Designing a nanobody against RaiA

The target is the ribosome-associated translation inhibitor RaiA from Alphaproteobacteria. The site lies at its N-terminal end, where a strand leads through a loop into a helix.

Target sequence: METALRISYQGGTASEALNSLINDHVETLEKLHGRLTSCQVIVQVPDRHHRTSNLYSVNIHIALPGNIDVNIDHMSHDDERFADPTFAVNDAFRRAKRQIKERARKQRGEVKNLHERVERTLDRAEG

Starting nanobody: QVQLQESGGGLVQAGGSLRLSCAVSGSIFSDLSLDWYRQAPGKQRELVASLSRDGSTKYADSVKGRFTITRDNAKNTVYLQMNSLKPEDTAVYYCHALDKPPDYPNFYVDYWGQGTQVTVSS

Modelled complex:
């Protein structure tokens, strides 16, 4: 994997299984988009003295070639599934994958629309 | 599983001493670089002491000669001995571990403890 990957655990429990899961997600993004410049993942339990269960927050910052950033920030909600760090990681990467796919579709649509516009203009001038 | 738990903080008079401990659970304690950071209210977190895998140490200028970082591989524990404490040493102290395998320069994992409060009264 050529992507620079940093995983930071801030509170809670870290494991090799969770590291491997995160790495697998980054490899999937590389297959989908090609090389990422970097990926930074922060796994944290921000309110350990809160009355609810310790809920995990996963934040992702992905740098793409061309000075393009994708940021996934966890929005605080009382969803007890986030007590499982595996769930929190999967949710964050699902949102990252969606944003990267949306960006790729938008770029492809912009190139297609430009080619379509140029073709239309040339047809009018000739015809 | 890797988990860092700090202990040994508390209230101490200026000029006194404390020893902080950080117990590291997990399989590869001896392969980690181990650090202590601190954060005073309203300030940025700053490096206090660093202990590299090769045993070399580094200290912030403000604590040199007063603080000593050591580790006990048998107990999977890193210590910060703090002597001649001053009110400006008051902060939450965080244990930090870095796993950066030399064969994988593009991949690293770091870990932070929850912190332990140190308060130095005048």
């Amino acid at each position: 994997m050529e992507t620079a990957l940093r995983i930071s655990y801030q509170g809670g429990t870290a494991s090799e299984a969770l590291n491997s899961l995160i790495n697998d997600h980054v490899e999937t993004l590389e297959k989908l988009h090609g090389r990422l410049t970097s990926c930074q993942v922060i796994v944290q339990v921000p309110d350990r003295h809160h009355r609810t269960s310790n809920l995990y927050s996963v934040n992702i910052h992905i740098a793409l070639p061309g000075n393009i950033d994708v940021n996934i920030d966890h929005m605080s909600h009382d969803d007890e599934r986030f007590a499982d760090p595996t769930f929190a990681v999967n949710d964050a990467f699902r949102r990252a994958k969606r944003q990267i796919k949306e960006r790729a579709r938008k770029q492809r649509g912009e190139v297609k629309n430009l080619h379509e516009r140029v073709e239309r203009t040339l047809d009018r001038a000739e015809g | 599983q890797v988990q860092l738990q700090e202990s040994g903080g508390g209230l101490v008079q200026a000029g006194g001493s404390l020893r902080l401990s950080c117990a590291v659970s997990g399989s590869i304690f001896s392969d980690l670089s181990l650090d202590w950071y601190r954060q005073a209210p309203g300030k940025q977190r700053e490096l206090v002491a660093s202990l590299s895998r090769d045993g070399s140490t580094k200290y912030a200028d403000s604590v040199k000669g007063r603080f000593t970082i050591t580790r006990d591989n048998a107990k999977n524990t890193v210590y910060l001995q703090m002597n001649s404490l001053k009110p400006e040493d008051t902060a939450v102290y965080y244990c930090h571990a870095l796993d950066k395998p030399p064969d994988y320069p593009n991949f690293y994992v770091d870990y932070w403890g929850q912190g332990t409060q140190v308060t130095v009264s005048s």

Numbering runs sequentially along each chain, not by an antibody scheme. Every structure and binding outcome here is computed, and none has been measured.

In the starting model, the binder's CDR3 loop lies along the target strand. Binder residues Asn106, Tyr108 and Asp110, with framework residue Trp112, form backbone hydrogen bonds to the target's Leu5, Ile7 and Tyr9. Each variant mutates the best design so far and is compared with it.

We begin with P105R and F107Y, both in CDR3. Pro105 has no steady contact, while Phe107 rests on the target's Leu5 and Ile7. Is this variant predicted to bind worse than the start? No, it's better, and both mutations are carried forward. Arg105 forms a salt bridge with the target's Glu16, and Tyr107 keeps the strand contacts while reaching Asn19 and Asn23 on the helix. Although Asn106 loses its backbone bond to Leu5, either addition could explain the gain.

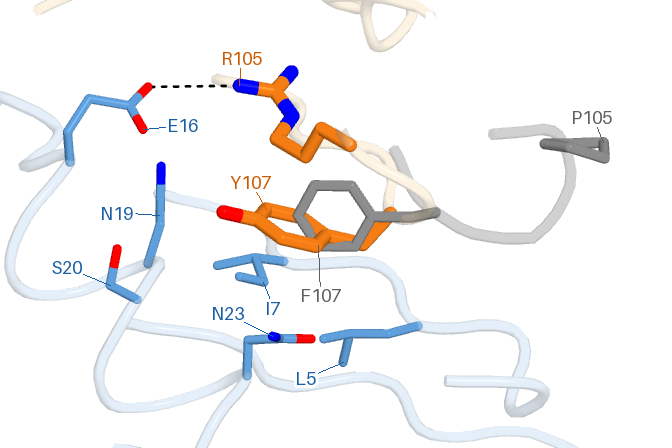
F107Y and P105R near target Leu5, Ile7, Glu16, Asn19 and Asn23, with old side chains gray, new ones orange and target residues blue. These views use one predicted model apiece and draw its polar contacts as dashes; the description keeps to bonds found in a majority of the models.

Y107N shortens the tyrosine spanning the target's strand and helix. It comes with D110Q, replacing a CDR3 aspartate that makes a salt bridge to target Arg6 and a hydrogen bond to Ser8. Is predicted binding better, or not? Not. It's far worse, and the binder cannot be placed reliably. Losing both a broad packing surface and a negative charge is a plausible cause.

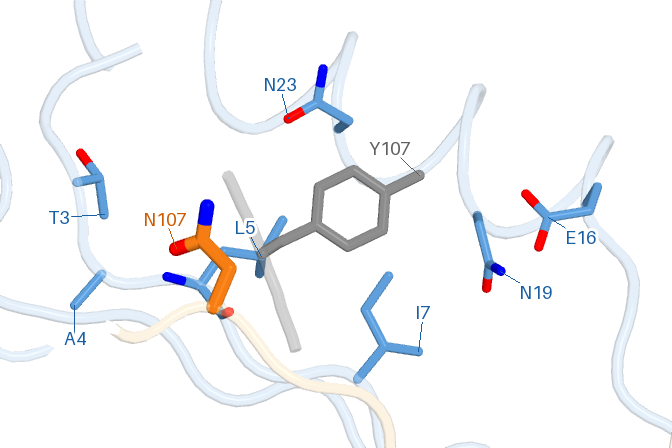
Y107N, laid onto the earlier design's pose, near target Leu5, Ile7, Asn19 and Asn23.

Y107W and D110W put tryptophan in place of both the tyrosine on target Leu5 and Ile7 and the aspartate beside Arg6. True or false: this strengthens predicted binding. False; it gets much weaker, with no trustworthy binding arrangement. Tryptophan offers plenty of surface, but it may crowd the site and cannot form a salt bridge.

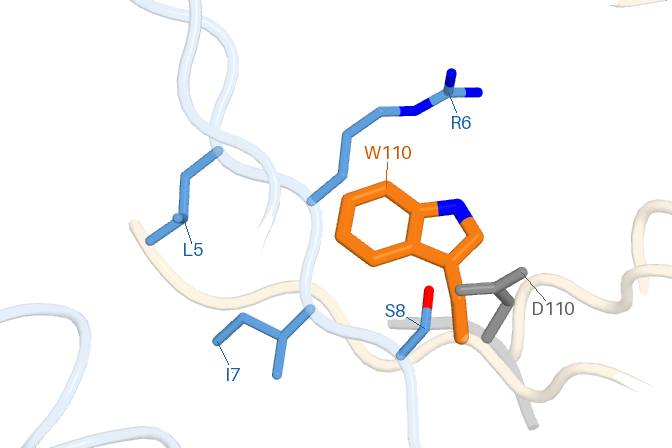
D110W beside target Leu5, Arg6, Ile7 and Ser8.

Y107M and D110H alter the same strand-to-helix contact and the same partner of target Arg6. If we swap them in, does the modelled binder hold on any differently? Yes, it loses much of its hold, and its position becomes uncertain. Methionine remains hydrophobic, but histidine lacks a negative charge, which may be the greater cost.

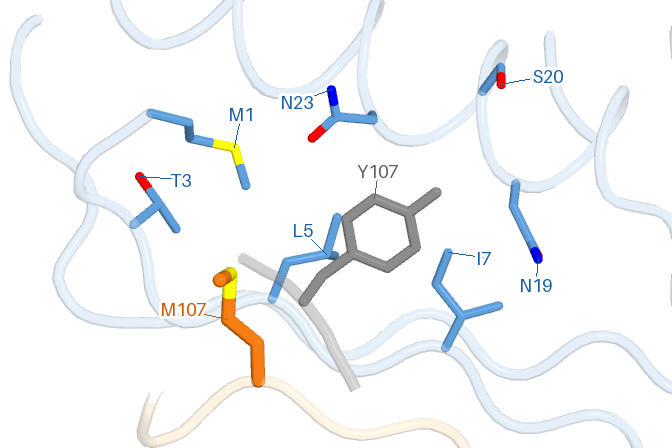
Y107M, superimposed on the earlier design's pose, near target Leu5, Ile7, Asn19 and Asn23.

N106V replaces an asparagine that now touches target Met1 and hydrogen-bonds to its backbone, while D110Y replaces the aspartate at Arg6 and Ser8. Is this variant expected to bind worse than the best design so far? Yes, far worse, and no convincing complex emerges. Valine has no side-chain hydrogen bonding and tyrosine no charge, so two polar attachments may be lost together.

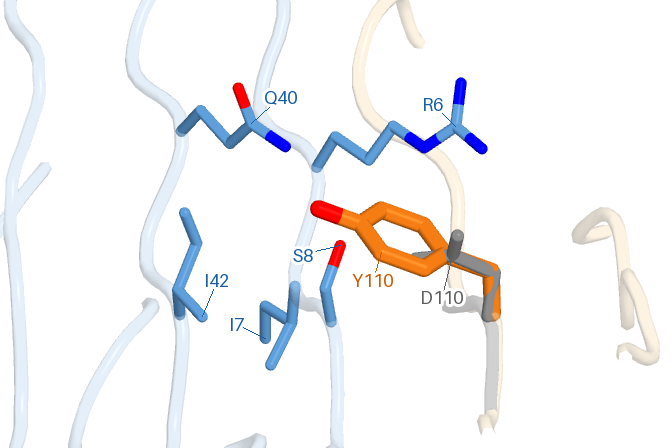
D110Y, laid onto the earlier design's pose, beside target Arg6, Ile7 and Ser8.

R105Y and D110Y change the binder's partners for target Glu16 and Arg6, respectively. Is computed binding better afterward, or not? Not. It's much worse, again without a dependable placement. Neither salt bridge is possible now, and aromatic surface seems a poor substitute.

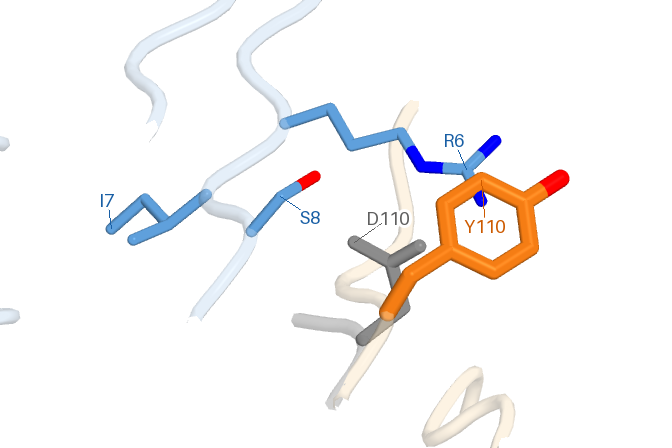
D110Y, overlaid on the earlier design's pose, near target Arg6, Ile7 and Ser8.

Y107I changes the contact with the target's strand and helix, and Y111R replaces a CDR3 tyrosine lying against target Tyr9 and Ala14. True or false: the pair improves predicted binding. False; it falls sharply, and the model leaves the binder's location in doubt. Isoleucine has less reach, and a charged arginine may sit badly on that mostly nonpolar patch.

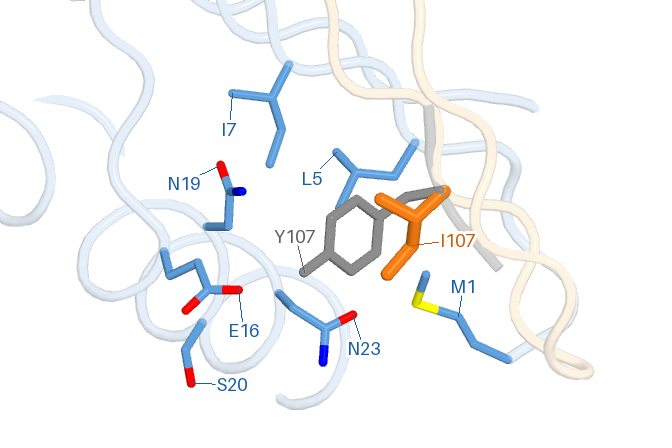
Y107I near target Leu5, Ile7, Asn19 and Asn23.

Y107F removes the hydroxyl from the ring spanning target Leu5 to Asn23, and Y111A removes the ring on Tyr9 and Ala14. Does the modelled binder hold on any differently? Yes, far more weakly. Phe107 keeps its contacts except for Asn23, but Ala111 only grazes Tyr9. Binder Trp112 gains a backbone bond to Gly12, while the Arg105 salt bridge disappears. Since phenylalanine is the starting residue, the space left at 111 is the likelier cause.

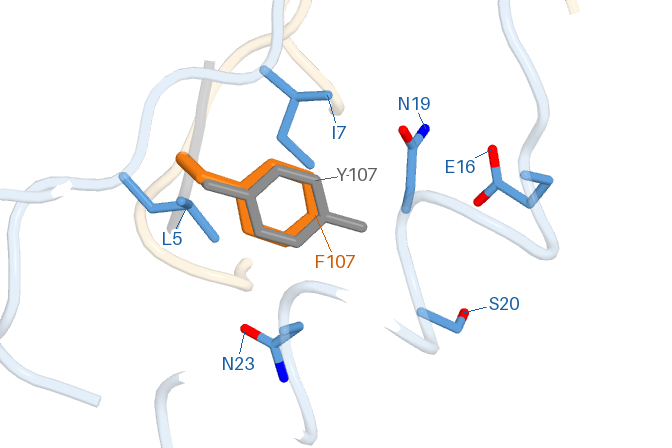
Y107F near target Leu5, Ile7, Asn19 and Asn23.

Y107K puts a charge where tyrosine covers target Leu5, Ile7, Asn19 and Asn23. V109I enlarges a CDR3 valine resting on Ile7 and Tyr9. Is this variant predicted to bind worse than the best design so far? Yes, worse. Ile109 adds a contact with Asn19, but Lys107 touches only Leu5, and the binder loses its links to Glu16 and Gly11. The extra packing apparently cannot cover those losses.

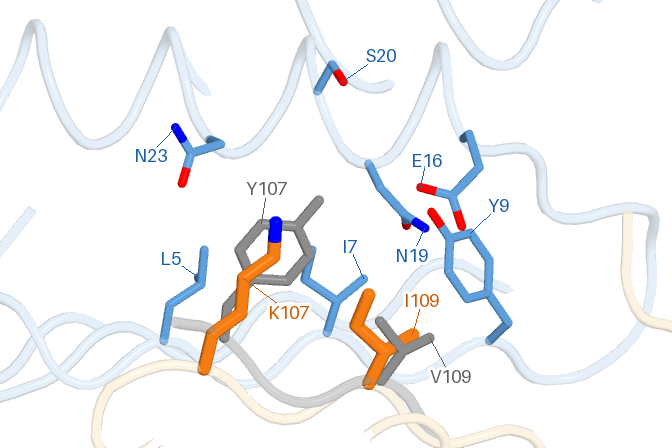
Y107K and V109I near target Leu5, Ile7, Tyr9 and Asn19.

Y107A and Y111N shrink two tyrosines, one spanning the target's strand and helix, the other lying on Tyr9 and Ala14. Is predicted binding better, or not? Not better; about the same, so neither mutation is kept. Ala107 reaches only Leu5, and the Arg105 salt bridge goes. However, Asn111 hydrogen-bonds to the backbone of target Gly12 and Thr13, while binder Leu4 and Asn106 gain backbone bonds to Gly12 and Leu5. These bonds may offset the lost packing.

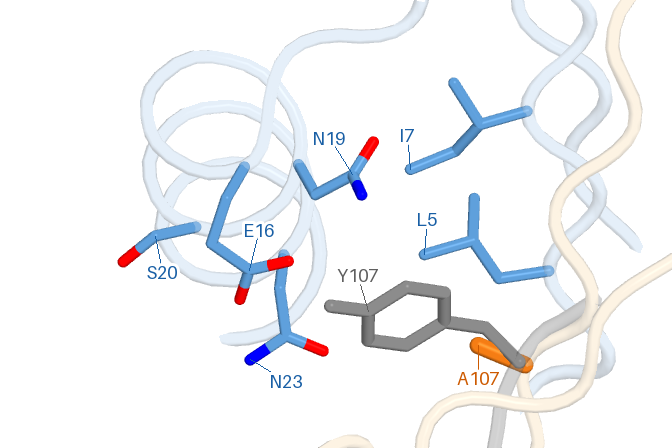
Y107A near target Leu5, Ile7, Asn19 and Asn23.

Y107M replaces the ring on target Leu5, Ile7, Asn19 and Asn23, while Y108E changes a tyrosine whose backbone bonds to Leu5 and Ile7. True or false: predicted binding strengthens. True, it improves, and this becomes the best design so far. Met107 retains all four contacts, and Glu108 keeps the backbone bonds while adding a salt bridge to Arg6. Binder Tyr104 now meets Asn23 and Asn106 regains its bond to Leu5, though Arg105 releases Glu16. A second acid beside Arg6 probably helps, but methionine's flexible fit may also contribute.

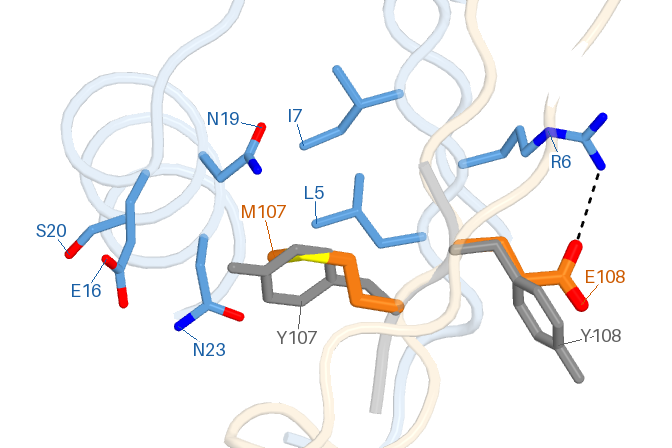
Y107M and Y108E near target Leu5, Arg6, Ile7, Asn19 and Asn23.

Y104I changes the CDR3 tyrosine on target Asn23, and D110S changes the aspartate bonded to Arg6 and Ser8. Does the modelled hold differ? Yes, it is much weaker. Ile104 hardly reaches Asn23, and Met107 loses it too. Ser110 preserves the backbone bonds but neither the salt bridge nor the hydrogen bond to Ser8. Glu108 alone may be too little to secure Arg6.

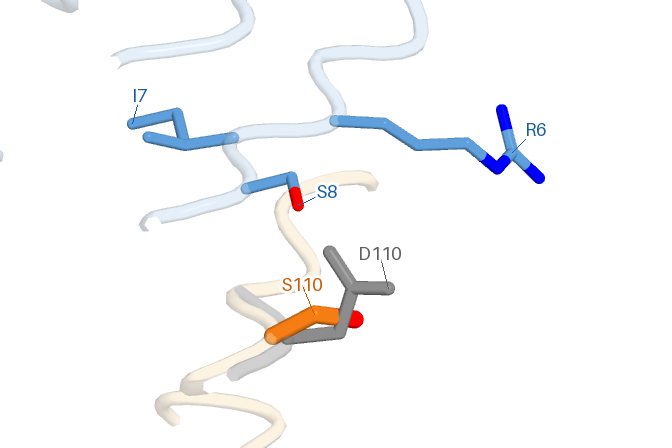
D110S beside target Arg6, Ile7 and Ser8.

N106T alters the asparagine bonded to target Met1 and Leu5, and D110L gives the partner of Arg6 and Ser8 a nonpolar side chain of similar shape. Is this variant expected to bind worse than the best design so far? Yes, far worse. Thr106 keeps Leu5 and bonds to the Thr3 backbone instead of Met1, while Val109 loses Ile7. Leu110 still lies against Arg6 and Ser8 but makes no polar bond to either, suggesting that shape cannot replace charge here.

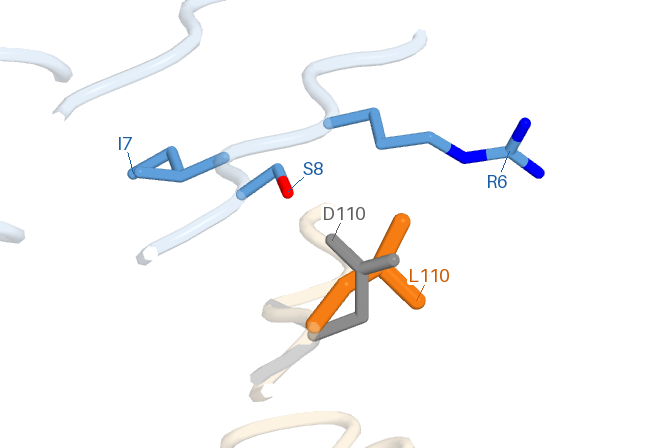
D110L beside target Arg6, Ile7 and Ser8.

M107V shortens the methionine spanning the target's strand and helix, and D110S again replaces the aspartate at Arg6 and Ser8. Is computed binding better, or not? Not. It's much worse. Val107 touches only Leu5, and Ser110 has no salt bridge. Both faces of the strand probably suffer, despite a new bond from binder Asn106 to the backbone of target Glu2.

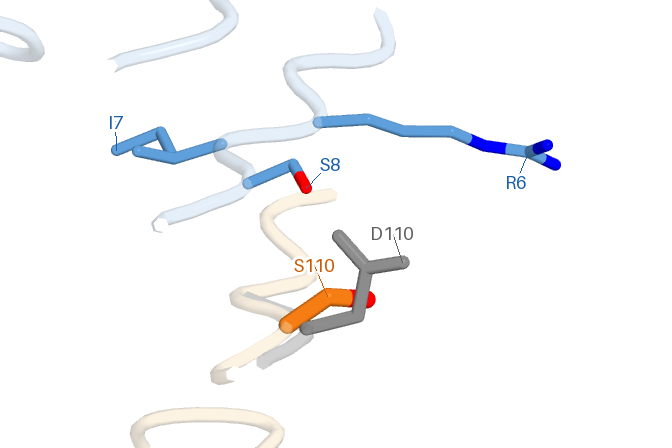
D110S near target Arg6, Ile7 and Ser8.

N106V replaces the residue bonded to target Met1 and Leu5, and M107A trims the side chain reaching from Leu5 to Asn23. True or false: this strengthens predicted binding. False; it gets weaker. Val106 makes no lasting contact, Ala107 keeps only Leu5, and Tyr104 leaves Asn23. Unlike the earlier alanine variant, this one gains no hydrogen bonds, which may explain the difference.

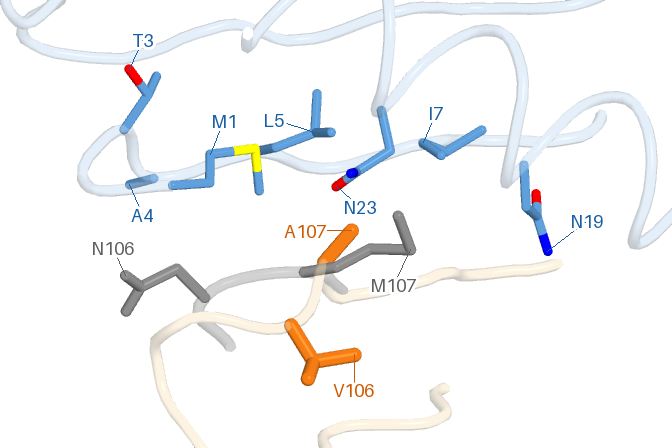
M107A and N106V near target Met1, Leu5, Ile7 and Asn23.

Y104F removes the hydroxyl from the tyrosine on target Asn23, and M107Q makes the strand-to-helix contact polar. Does the modelled binder hold on any differently? Yes, its hold drops greatly. Phe104 touches both Ser20 and Asn23, while Gln107 keeps Leu5 and Ile7 but loses the helix. An amide may be unwelcome against those hydrophobic residues, though the contacts do not fully explain so large a drop.

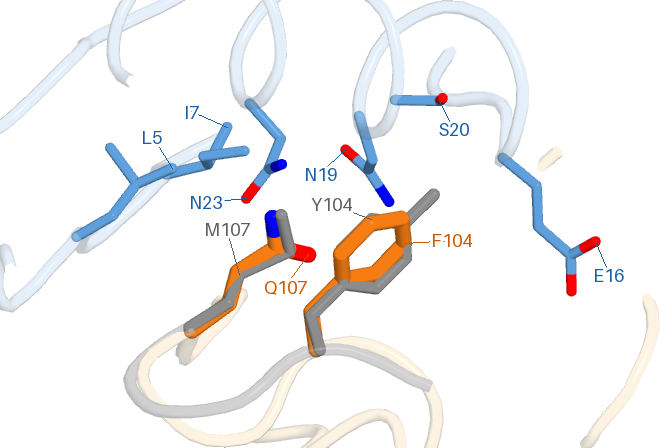
M107Q and Y104F near target Leu5, Ile7, Ser20 and Asn23.

Y104W enlarges the ring on target Asn23, and E108T replaces the glutamate paired with Arg6. Is this variant predicted to bind worse than the best design so far? Yes, worse. Trp104 adds a contact with Ser20, and Thr108 keeps the backbone bonds. But the salt bridge from 108 is gone and Asp110 is less snug against Arg6, which likely outweighs the added packing.

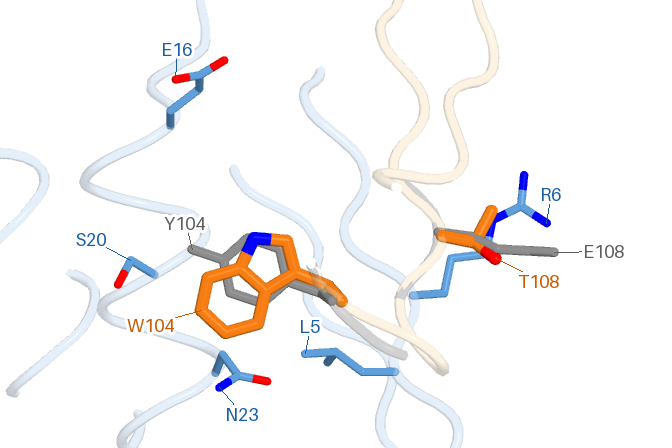
E108T and Y104W near target Leu5, Arg6, Ser20 and Asn23.

The best design overall is the Y107M and Y108E variant, which differs from the start by P105R, F107M and Y108E. It is predicted to bind far better than the starting nanobody, with moderate confidence in the modelled interface.

Final nanobody: QVQLQESGGGLVQAGGSLRLSCAVSGSIFSDLSLDWYRQAPGKQRELVASLSRDGSTKYADSVKGRFTITRDNAKNTVYLQMNSLKPEDTAVYYCHALDKPPDYRNMEVDYWGQGTQVTVSS

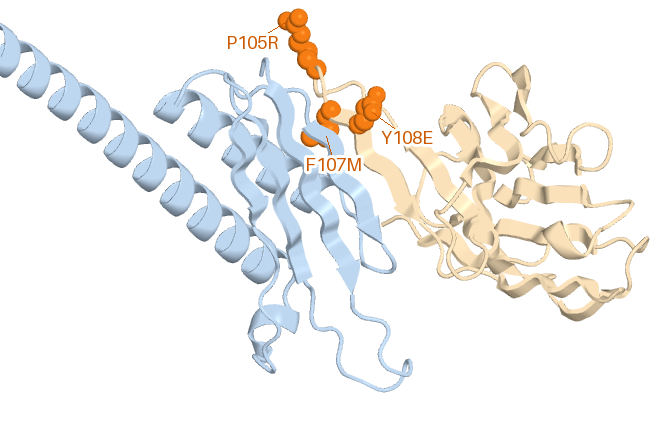
The whole final complex, with the target pale blue, the binder pale orange and side chains that differ from the start as orange spheres.

For this target, the predictions favor a CDR3 that pairs its backbone with the strand from Leu5 to Tyr9 and offers two acids, Glu108 and Asp110, to Arg6. Asp110 looks the hardest to replace, since every variant lacking it fares far worse, although each also carries another mutation.

On the strand's other face, the predictions favor a long, largely nonpolar side chain at binder position 107, such as methionine, covering target Leu5 and Ile7 and reaching the helix. Val109 and Tyr111 continue the packing toward Tyr9 and Ala14, and asparagine may serve at 111 by bonding to the loop. Tyr104 and Asn106 add supporting contacts, whereas the Arg105 salt bridge appears dispensable. As far as paired mutations can show, the changes to avoid are removing either acid, placing a charge or amide at 107, and shrinking 107 or 111 without gaining hydrogen bonds in return.